Scientist: The target is an oxidoreductase from a Gammaproteobacteria bacterium.

Target sequence: MADQPRLRKPDTRTALAELLSQMRATFPLDAPDSRLCNLDCNGCSKKLLEFLEMQIEDWERRLGEGETPTFGDLEKLGRMARKIHRALVRNGVLSPDRNPEARS

Starting binder sequence: QSFFEEQFEYIIYSILKKALGGDDEYLSKQDLKDLLKFARSFLPIMQSQIRTARAKGNSERLRRARRFARVAQAAADAAEKLLEQA

Backbone model:
């Protein structure tokens, strides 16, 4: 084989920072309980949002300390965020517009 | 397919496309292993999007998912080939 493929190391820090930014823009992390309870009185959406915010804050801290995320870290965080997003849409907390605060 | 899911897929695609960019840097053996695993984990997601887009007749999403799958497959193939030759 004469052809040798070439690969370059991508910047996973920038990619994770972009993912975190999109998550903060999408999820209603500061929604009051009264908005969530009208849509999901069992509190499932509140717990999901609390868990998600903990993950965001943890990664923001780790990036600020200079940590370089692995490809696995990106994939896991993104998969978790997608699952939570689908759950919140199913629960009526999110719409495709991602701005539930406009209702209050 | 929500706007957020599209943004996440685009982020992953961009990582893989940048890795395929054909530039002055080469990945270490450990980086190749990590990239191969990453690309292989993304492929089933895009293959599922292809099936869904085909079933719904959404030609725009089908083209997008196929492009993302091709990039992920190319990155996996390149990483695998380089690991065999290292």
């Amino acid at each position: 084989m004469a052809d040798q493929p070439r690969l370059r190391k991508p910047d996973t820090r920038t990619a994770l920072a972009e993912l975190l930014s999109q998550m903060r823009a999408t999820f209603p992390l500061d929604a009051p309980d009264s908005r969530l309870c009208n849509l999901d009185c069992n509190g499932c959406s509140k717990k999901l949002l609390e868990f998600l915010e903990m993950q965001i804050e943890d990664w923001e801290r780790r990036l600020g300390e200079g940590e370089t995320p692995t490809f696995g870290d990106l994939e896991k965080l993104g998969r978790m965020a997608r699952k939570i997003h689908r759950a919140l849409v199913r629960n009526g907390v999110l719409s495709p517009d991602r701005n539930p605060e406009a209702r209050s | 397919q929500s706007f957020f899911e599209e943004q996440f897929e685009y982020i992953i695609y961009s990582i893989l496309k940048k890795a395929l960019g054909g530039d002055d840097e080469y990945l270490s053996k450990q980086d190749l292993k990590d990239l191969l695993k990453f690309a292989r984990s993304f492929l089933p997601i895009m293959q599922s999007q292809i099936r869904t887009a085909r079933a719904k007749g959404n030609s725009e999403r089908l083209r997008r998912a196929r492009r993302f799958a091709r990039v992920a497959q190319a990155a996996a193939d390149a990483a695998e080939k380089l690991l065999e030759q290292a």

Colleague: All structures and binding effects here are model predictions, not experimental findings.

Scientist: The first design is D23W, in the binder's loop, where Asp23 grazes the target's Arg6. Is it predicted to bind weaker than the starting design, or stronger?

Colleague: Much weaker, the model predicts. No reliable binding pose emerges. A small acidic residue may suit this loop and the nearby arginine better than a bulky ring does.

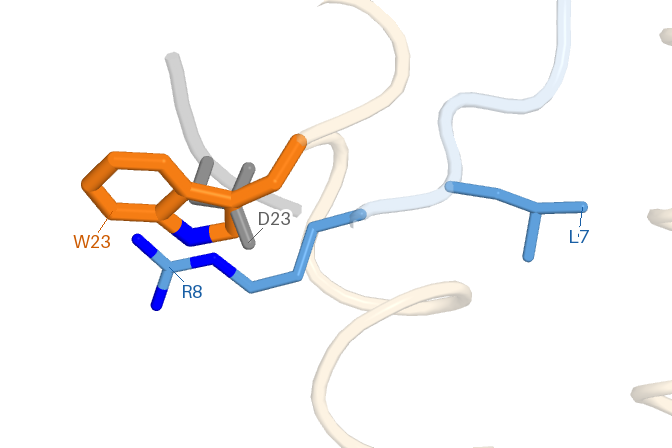
D23W overlaid on the earlier pose near target Leu7 and Arg8, with the old side chain gray, the new one orange and target residues blue. The close-ups each come from a single predicted structure, whose polar contacts are dashed; some don't hold up in repeat predictions, and the text doesn't count them.

Scientist: Ala75, in the binder's third helix, brushes the target's Leu7. Is binding impaired by A75T?

Colleague: Not at all; it's predicted to be enhanced, and this becomes the running best. Thr75 has no lasting hold on the target. Elsewhere, binder Phe3 meets target Asn99, while binder Leu35 leaves target Leu7. The contacts don't clearly explain the gain.

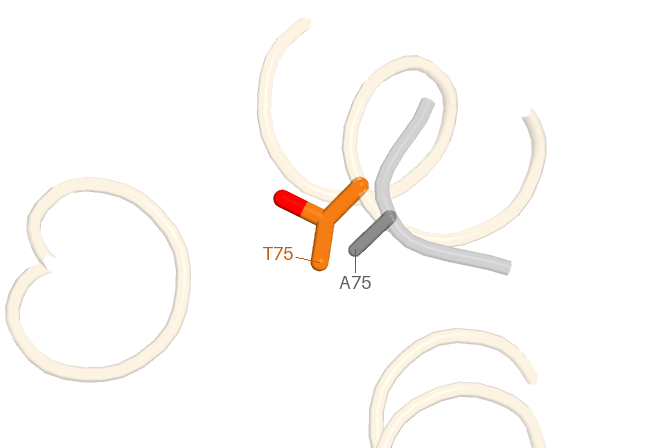
A75T, with no target residue close enough to draw.

Scientist: Phe4, in the binder's first helix, nestles among the target's Gln22, Met23, Thr26, Phe27, Ala81, Arg82 and His85. Does the F4Y variant retain less predicted affinity?

Colleague: Yes, far less is predicted, and the model can't place the binder with confidence. Tyrosine adds only a hydroxyl, so this largely nonpolar pocket probably has little tolerance for a buried polar group.

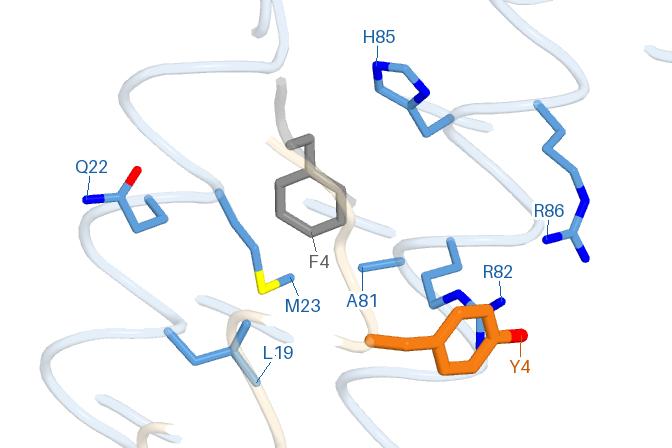
F4Y overlaid on the earlier pose, among target Leu19, Gln22, Met23, Ala81, Arg82, His85 and Arg86.

Scientist: The binder's loop residue Leu27 lies along the target's Leu7, Arg8 and Lys9. Would L27D be expected to bind weaker than the running best, or stronger?

Colleague: Much weaker in the prediction, with no dependable pose. An acid might look attractive beside arginine and lysine, but their side chains have long hydrocarbon stems, which leucine presumably covers along with target Leu7.

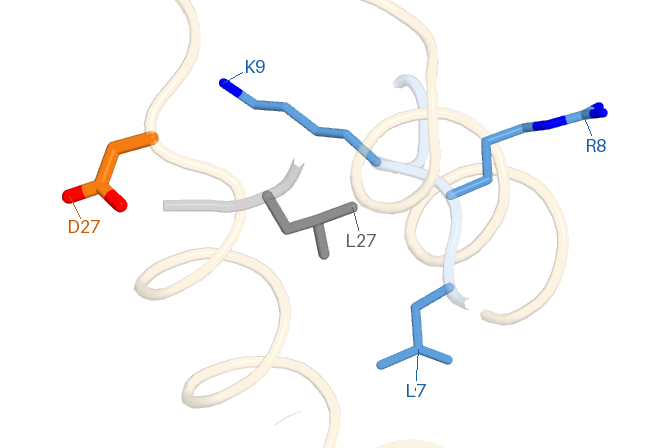
L27D overlaid on the earlier pose, beside target Leu7, Arg8 and Lys9.

Scientist: Binder Asp23 skims the target's Arg6 and Arg8, and Leu35, in the second helix, rests on the target's Phe71. Is binding impaired by D23N with L35I?

Colleague: Yes, severely in the prediction, which finds no convincing pose. Losing the loop's charge could matter, as could branching close to the helix backbone. This design can't separate them.

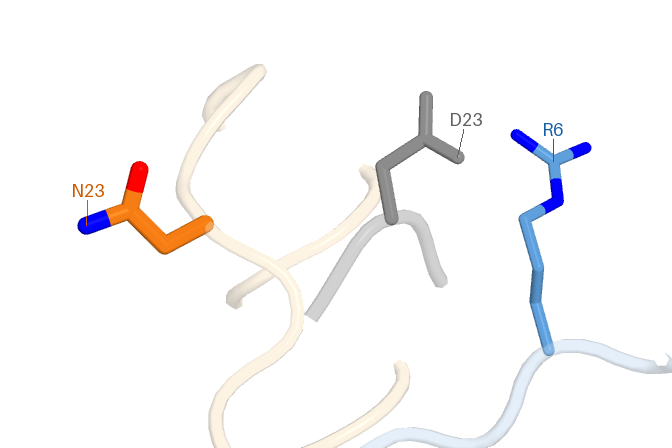
D23N overlaid on the earlier pose, near target Arg6.

Scientist: Next come E9D in the binder's first helix and S48G in its second. Neither original residue touches the target consistently. Does this variant retain less modelled affinity?

Colleague: No, it's predicted to hold more, and both mutations carry forward. Asp9 forms a salt bridge with target Arg82, while Gly48 stays out of contact. Binder Phe8 trades target Arg82 for Leu19 and Ala81. The shorter acid may position its charge better, though the glycine could also contribute.

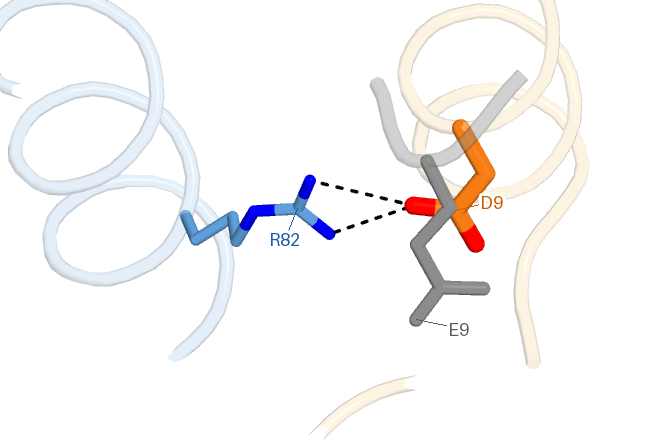
E9D beside target Arg82.

Scientist: Lys81, in the binder's third helix, leans on the target's Pro5. Is K81L predicted to bind weaker, or stronger?

Colleague: Much weaker, by the prediction. Leu81 still meets that proline, and the only loss is distant, between binder Gln7 and target Gln22. The contacts don't account for so large a drop.

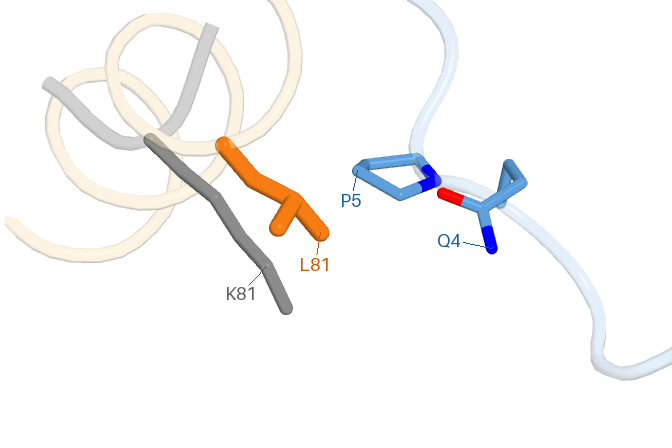
K81L near target Gln4 and Pro5.

Scientist: Ala19, ending the binder's first helix, touches target Pro10 and makes a backbone-to-backbone hydrogen bond with target Arg8. Binder Leu27 still lines target Leu7, Arg8 and Lys9. Is binding impaired by A19Y with L27Y?

Colleague: Yes, the predicted impairment is large, and the pose becomes uncertain. The added rings may crowd the target's N-terminal stretch where it runs close to the binder, but either mutation could be responsible.

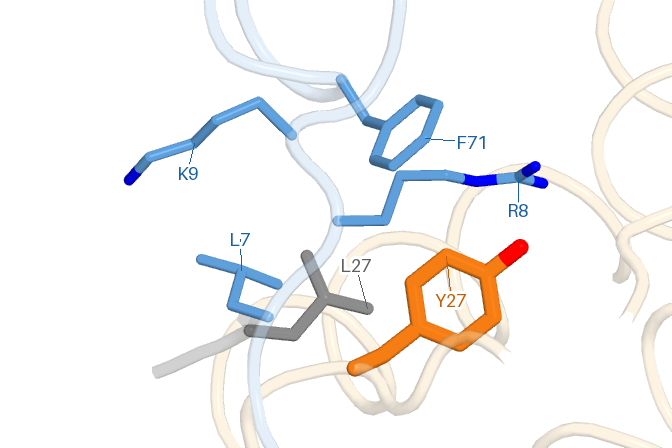
L27Y near target Leu7, Arg8, Lys9 and Phe71.

Scientist: In the binder's first helix, Lys18 has a backbone hydrogen bond to target Arg8; in its second, Asp34 sits against target Phe71. Does K18R with D34N retain less computed affinity?

Colleague: Yes, far less in the model. Arg18 only grazes target Arg8, while Asn34 stays on target Phe71. The pose shifts, separating binder Phe8 from target Ala81 and binder Phe38 from target Leu74. Losing the hydrogen bond or the acid might unsettle the fit.

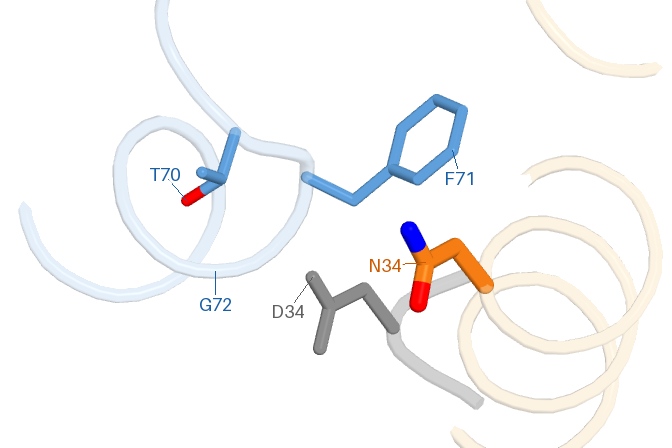
D34N near target Thr70, Phe71 and Gly72.

Scientist: Binder Asp9 has its salt bridge to target Arg82. Would D9S be expected to bind weaker than the running best, or stronger?

Colleague: Weaker, the model predicts. Ser9 makes no stable contact. Binder Phe4 and Phe8 pick up target Arg82, and binder Glu5 pairs with target Arg86, but Phe8 leaves target Leu19 and Ala81. Since neither serine nor the original glutamate holds the bridge, both charge and length seem to matter.

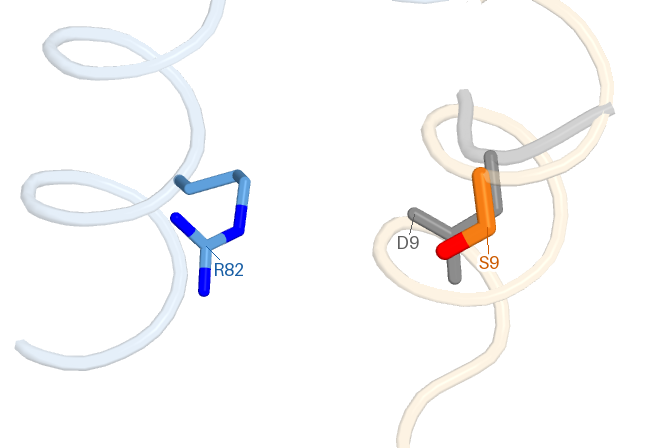
D9S beside target Arg82.

Scientist: Ile15, in the binder's first helix, contacts target Pro10, Thr12 and Ala15, and binder Leu35 contacts target Phe71. Is binding impaired by I15L with L35Y?

Colleague: Yes, heavily, according to the model. Leu15 meets target Pro10, Asp11 and Phe71. Tyr35 reaches target Leu7, Pro10 and Phe71 and hydrogen-bonds to the backbone of target Arg8. Among other rearrangements, binder Asp31 loses its salt bridge to target Lys9, and binder Phe4 leaves target Phe27. The new contacts may come at the expense of the overall fit.

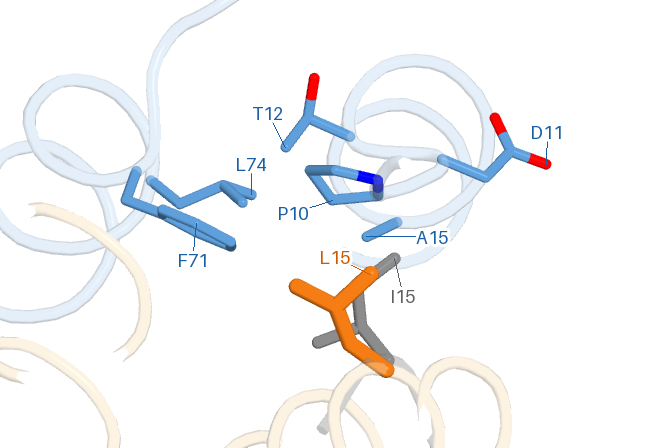
I15L among target Pro10, Asp11, Thr12, Ala15, Phe71 and Leu74.

Scientist: The binder's Phe8, in the first helix, covers target Leu19, Gln22, Met23, Gly78 and Ala81. Its Phe38, in the second, covers target Phe71, Leu74 and Glu75. Does F8I with F38L retain less modelled affinity?

Colleague: No, the prediction is that it holds more, making it the running best. Ile8 touches target Leu19 and Arg82, and Leu38 keeps target Phe71 and Glu75. Binder Ile11 gains target Ala15, while binder Ile15 and Leu27 gain target Phe71. Smaller hydrophobic side chains may let their neighbors settle closer, though neither mutation earns the credit alone.

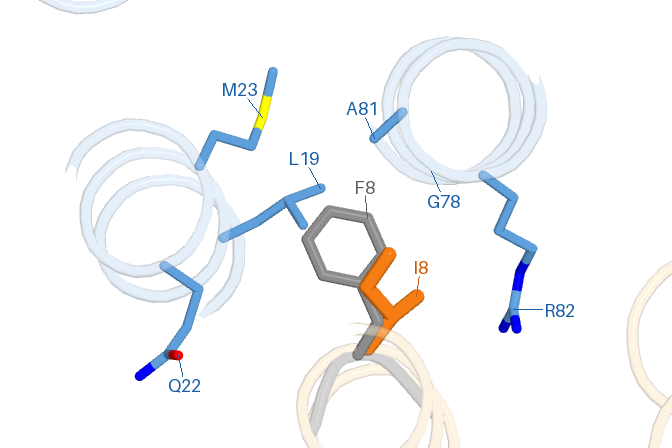
F8I among target Leu19, Gln22, Met23, Gly78, Ala81 and Arg82.

Scientist: Binder Ile15 now touches target Pro10, Thr12, Ala15, Phe71 and Leu74. Ala78, in the binder's third helix, touches target Pro5 and Leu7. Is I15L with A78R predicted to bind weaker, or stronger?

Colleague: Probably neither; the predictions are roughly equal, so the running best stands. Leu15 keeps target Pro10, Thr12 and Phe71, and Arg78 keeps target Leu7, while the binder's hold on target Gln4, Pro5 and Arg8 loosens. Leucine seems tolerable at binder position 15, which points to L35Y in the earlier drop, although the background differs.

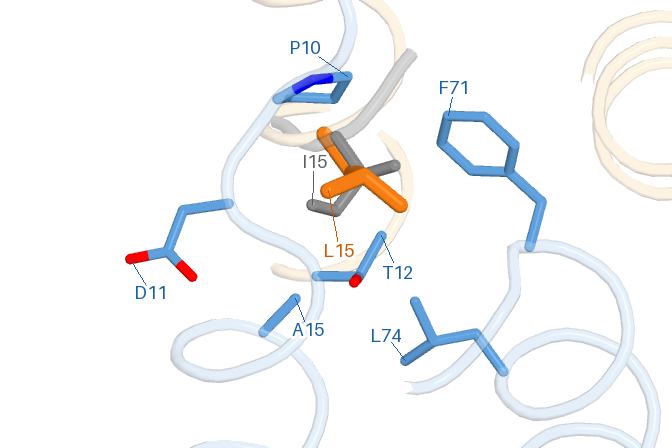
I15L among target Pro10, Asp11, Thr12, Ala15, Phe71 and Leu74.

Scientist: Binder Phe4 fills the pocket around target Met23, Phe27 and His85, and Ile45, in the second helix, rests against target Arg82. Is binding impaired by F4Q with I45Q?

Colleague: Yes, a large loss is predicted. Gln4 keeps only target Thr26, and Gln45 just brushes target Arg82 and Arg86. Binder Ile8 also leaves target Arg82. Emptying the pocket is a plausible cause, consistent with its sensitivity to F4Y, but I45Q may share the blame.

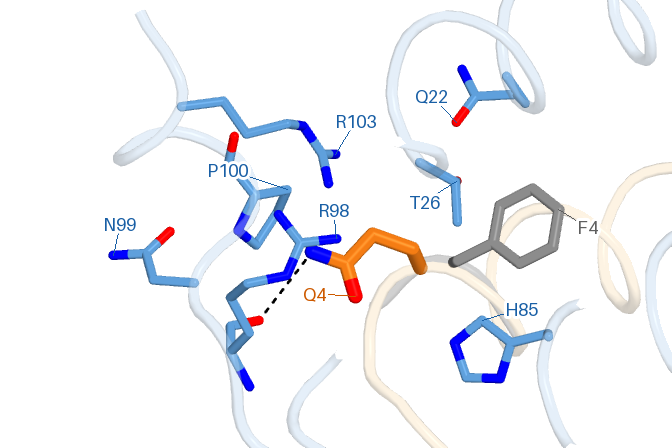
F4Q with target Gln22, Thr26, His85, Arg98, Asn99, Pro100 and Arg103.

Scientist: The binder's Tyr26, in the loop, and Arg61, in the third helix, have no persistent target contacts. Does Y26M with R61Y retain less predicted affinity?

Colleague: No, it's expected to retain about the same, and isn't adopted. Met26 skims target Arg6 and Tyr61 stays clear, so both positions look peripheral.

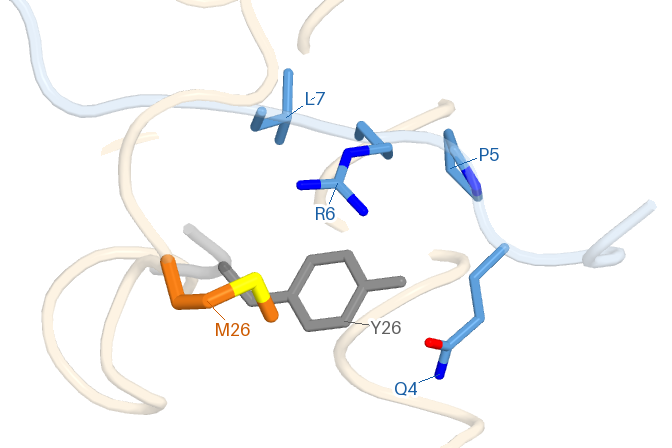
Y26M near target Gln4, Pro5, Arg6 and Leu7.

Scientist: The binder's loop residue Asp24 grazes target Arg8, and its Asp31, in the second helix, forms a salt bridge with target Lys9. Would D24A with D31I be expected to bind weaker, or stronger?

Colleague: Neither, by the prediction, so nothing carries forward. Ala24 meets target Arg6, and Ile31 meets target Phe71. Binder Glu25 gains hydrogen bonds to the backbone of target Leu7 and Lys9. These may offset the lost bridge and the contacts that binder Ile15 and Leu27 give up.

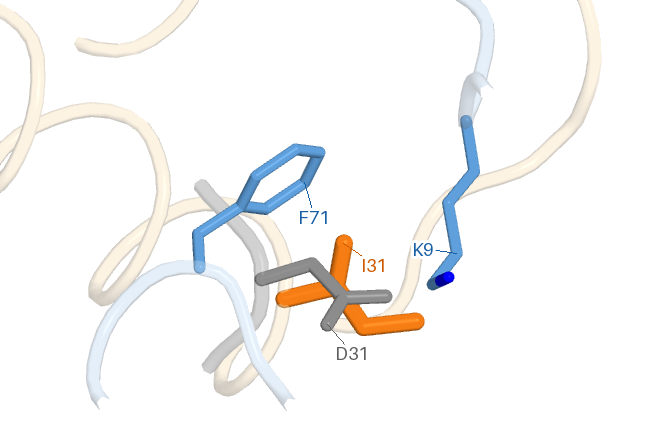
D31I near target Lys9 and Phe71.

Scientist: Binder Ile45 lies on target Arg82, while Leu82, in the binder's third helix, covers target Gln4, Pro5 and Leu7. Is binding impaired by I45M with L82A?

Colleague: No, it's preserved in the prediction, and the running best stays. Met45 maintains the arginine contact. Ala82 loses touch with the target, and binder Ala78 and Lys81 leave target Pro5. That edge may contribute little, unless the methionine compensates.

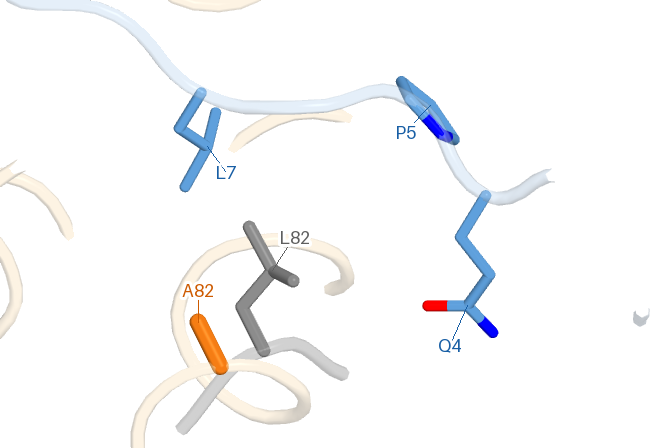
L82A near target Gln4, Pro5 and Leu7.

Scientist: Binder Ala19 bonds to the backbone of target Arg8 and touches target Pro10, whereas binder Arg61 has no regular partner. Does A19S with R61E retain less computed affinity?

Colleague: No, modelled affinity is about the same, so these aren't kept. Ser19 loses the proline contact but keeps the backbone bond, presumably because it is still small. Glu61 remains away from the interface.

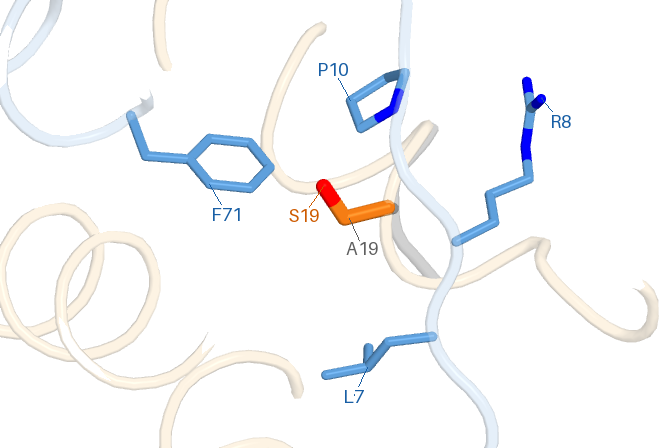
A19S near target Leu7, Arg8, Pro10 and Phe71.

Scientist: Glu6, in the binder's first helix, makes no sustained contact, and binder Leu38 rests on target Phe71 and Glu75. Is E6R with L38A predicted to bind weaker, or stronger?

Colleague: Weaker, according to the model. Arg6 of the binder finds no partner, and Ala38 keeps only target Phe71. Among other shifts, binder Ile45 leaves target Arg82. Alanine may be too small here, though the charge reversal could also hurt.

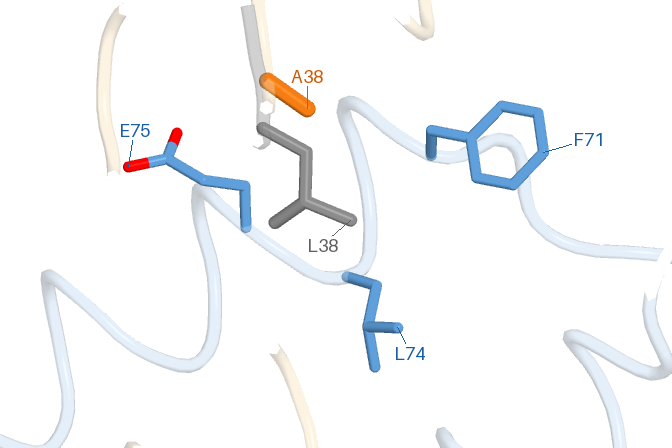
L38A near target Phe71, Leu74 and Glu75.

Scientist: Which design is best overall?

Colleague: The one combining F8I, E9D, F38L, S48G and A75T. It is predicted to bind far better than the starting design, with a confidently modelled interface.

Final sequence: QSFFEEQIDYIIYSILKKALGGDDEYLSKQDLKDLLKLARSFLPIMQGQIRTARAKGNSERLRRARRFARVAQATADAAEKLLEQA

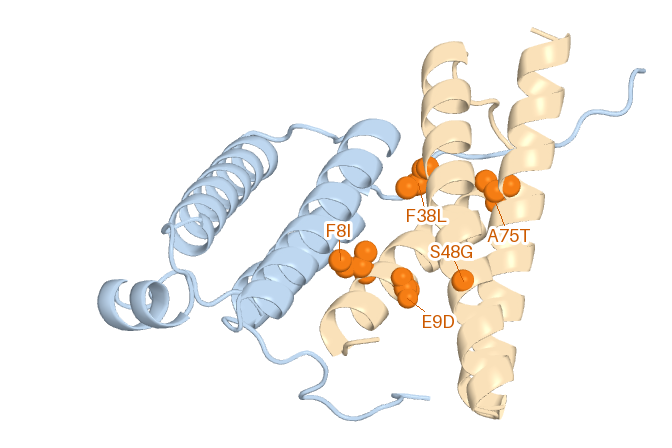
The final complex, with the target pale blue, the binder pale orange and side chains that differ from the start as orange spheres.

Scientist: What does this target want from a binder?

Colleague: The predictions favor Phe4 in the pocket around target Met23, Phe27 and His85, and Asp9 paired with target Arg82. They favor medium-sized hydrophobic side chains at binder positions 8, 11 and 15, facing target Leu19, Ala15 and Pro10, and leucines at 27, 35 and 38 around target Phe71. A small residue at binder position 19 suits the backbone bond to target Arg8, and a hydrophobic one at 45 suits the stem of target Arg82. Binder positions 26, 61 and 82 appear more forgiving.

On the binder, the predictions argue against polar groups at position 4, an acid at 27, and giving up Asp23 or Lys81. Large rings at 19, 27 or 35 and alanine at 38 also look risky, though that evidence comes only from paired mutations.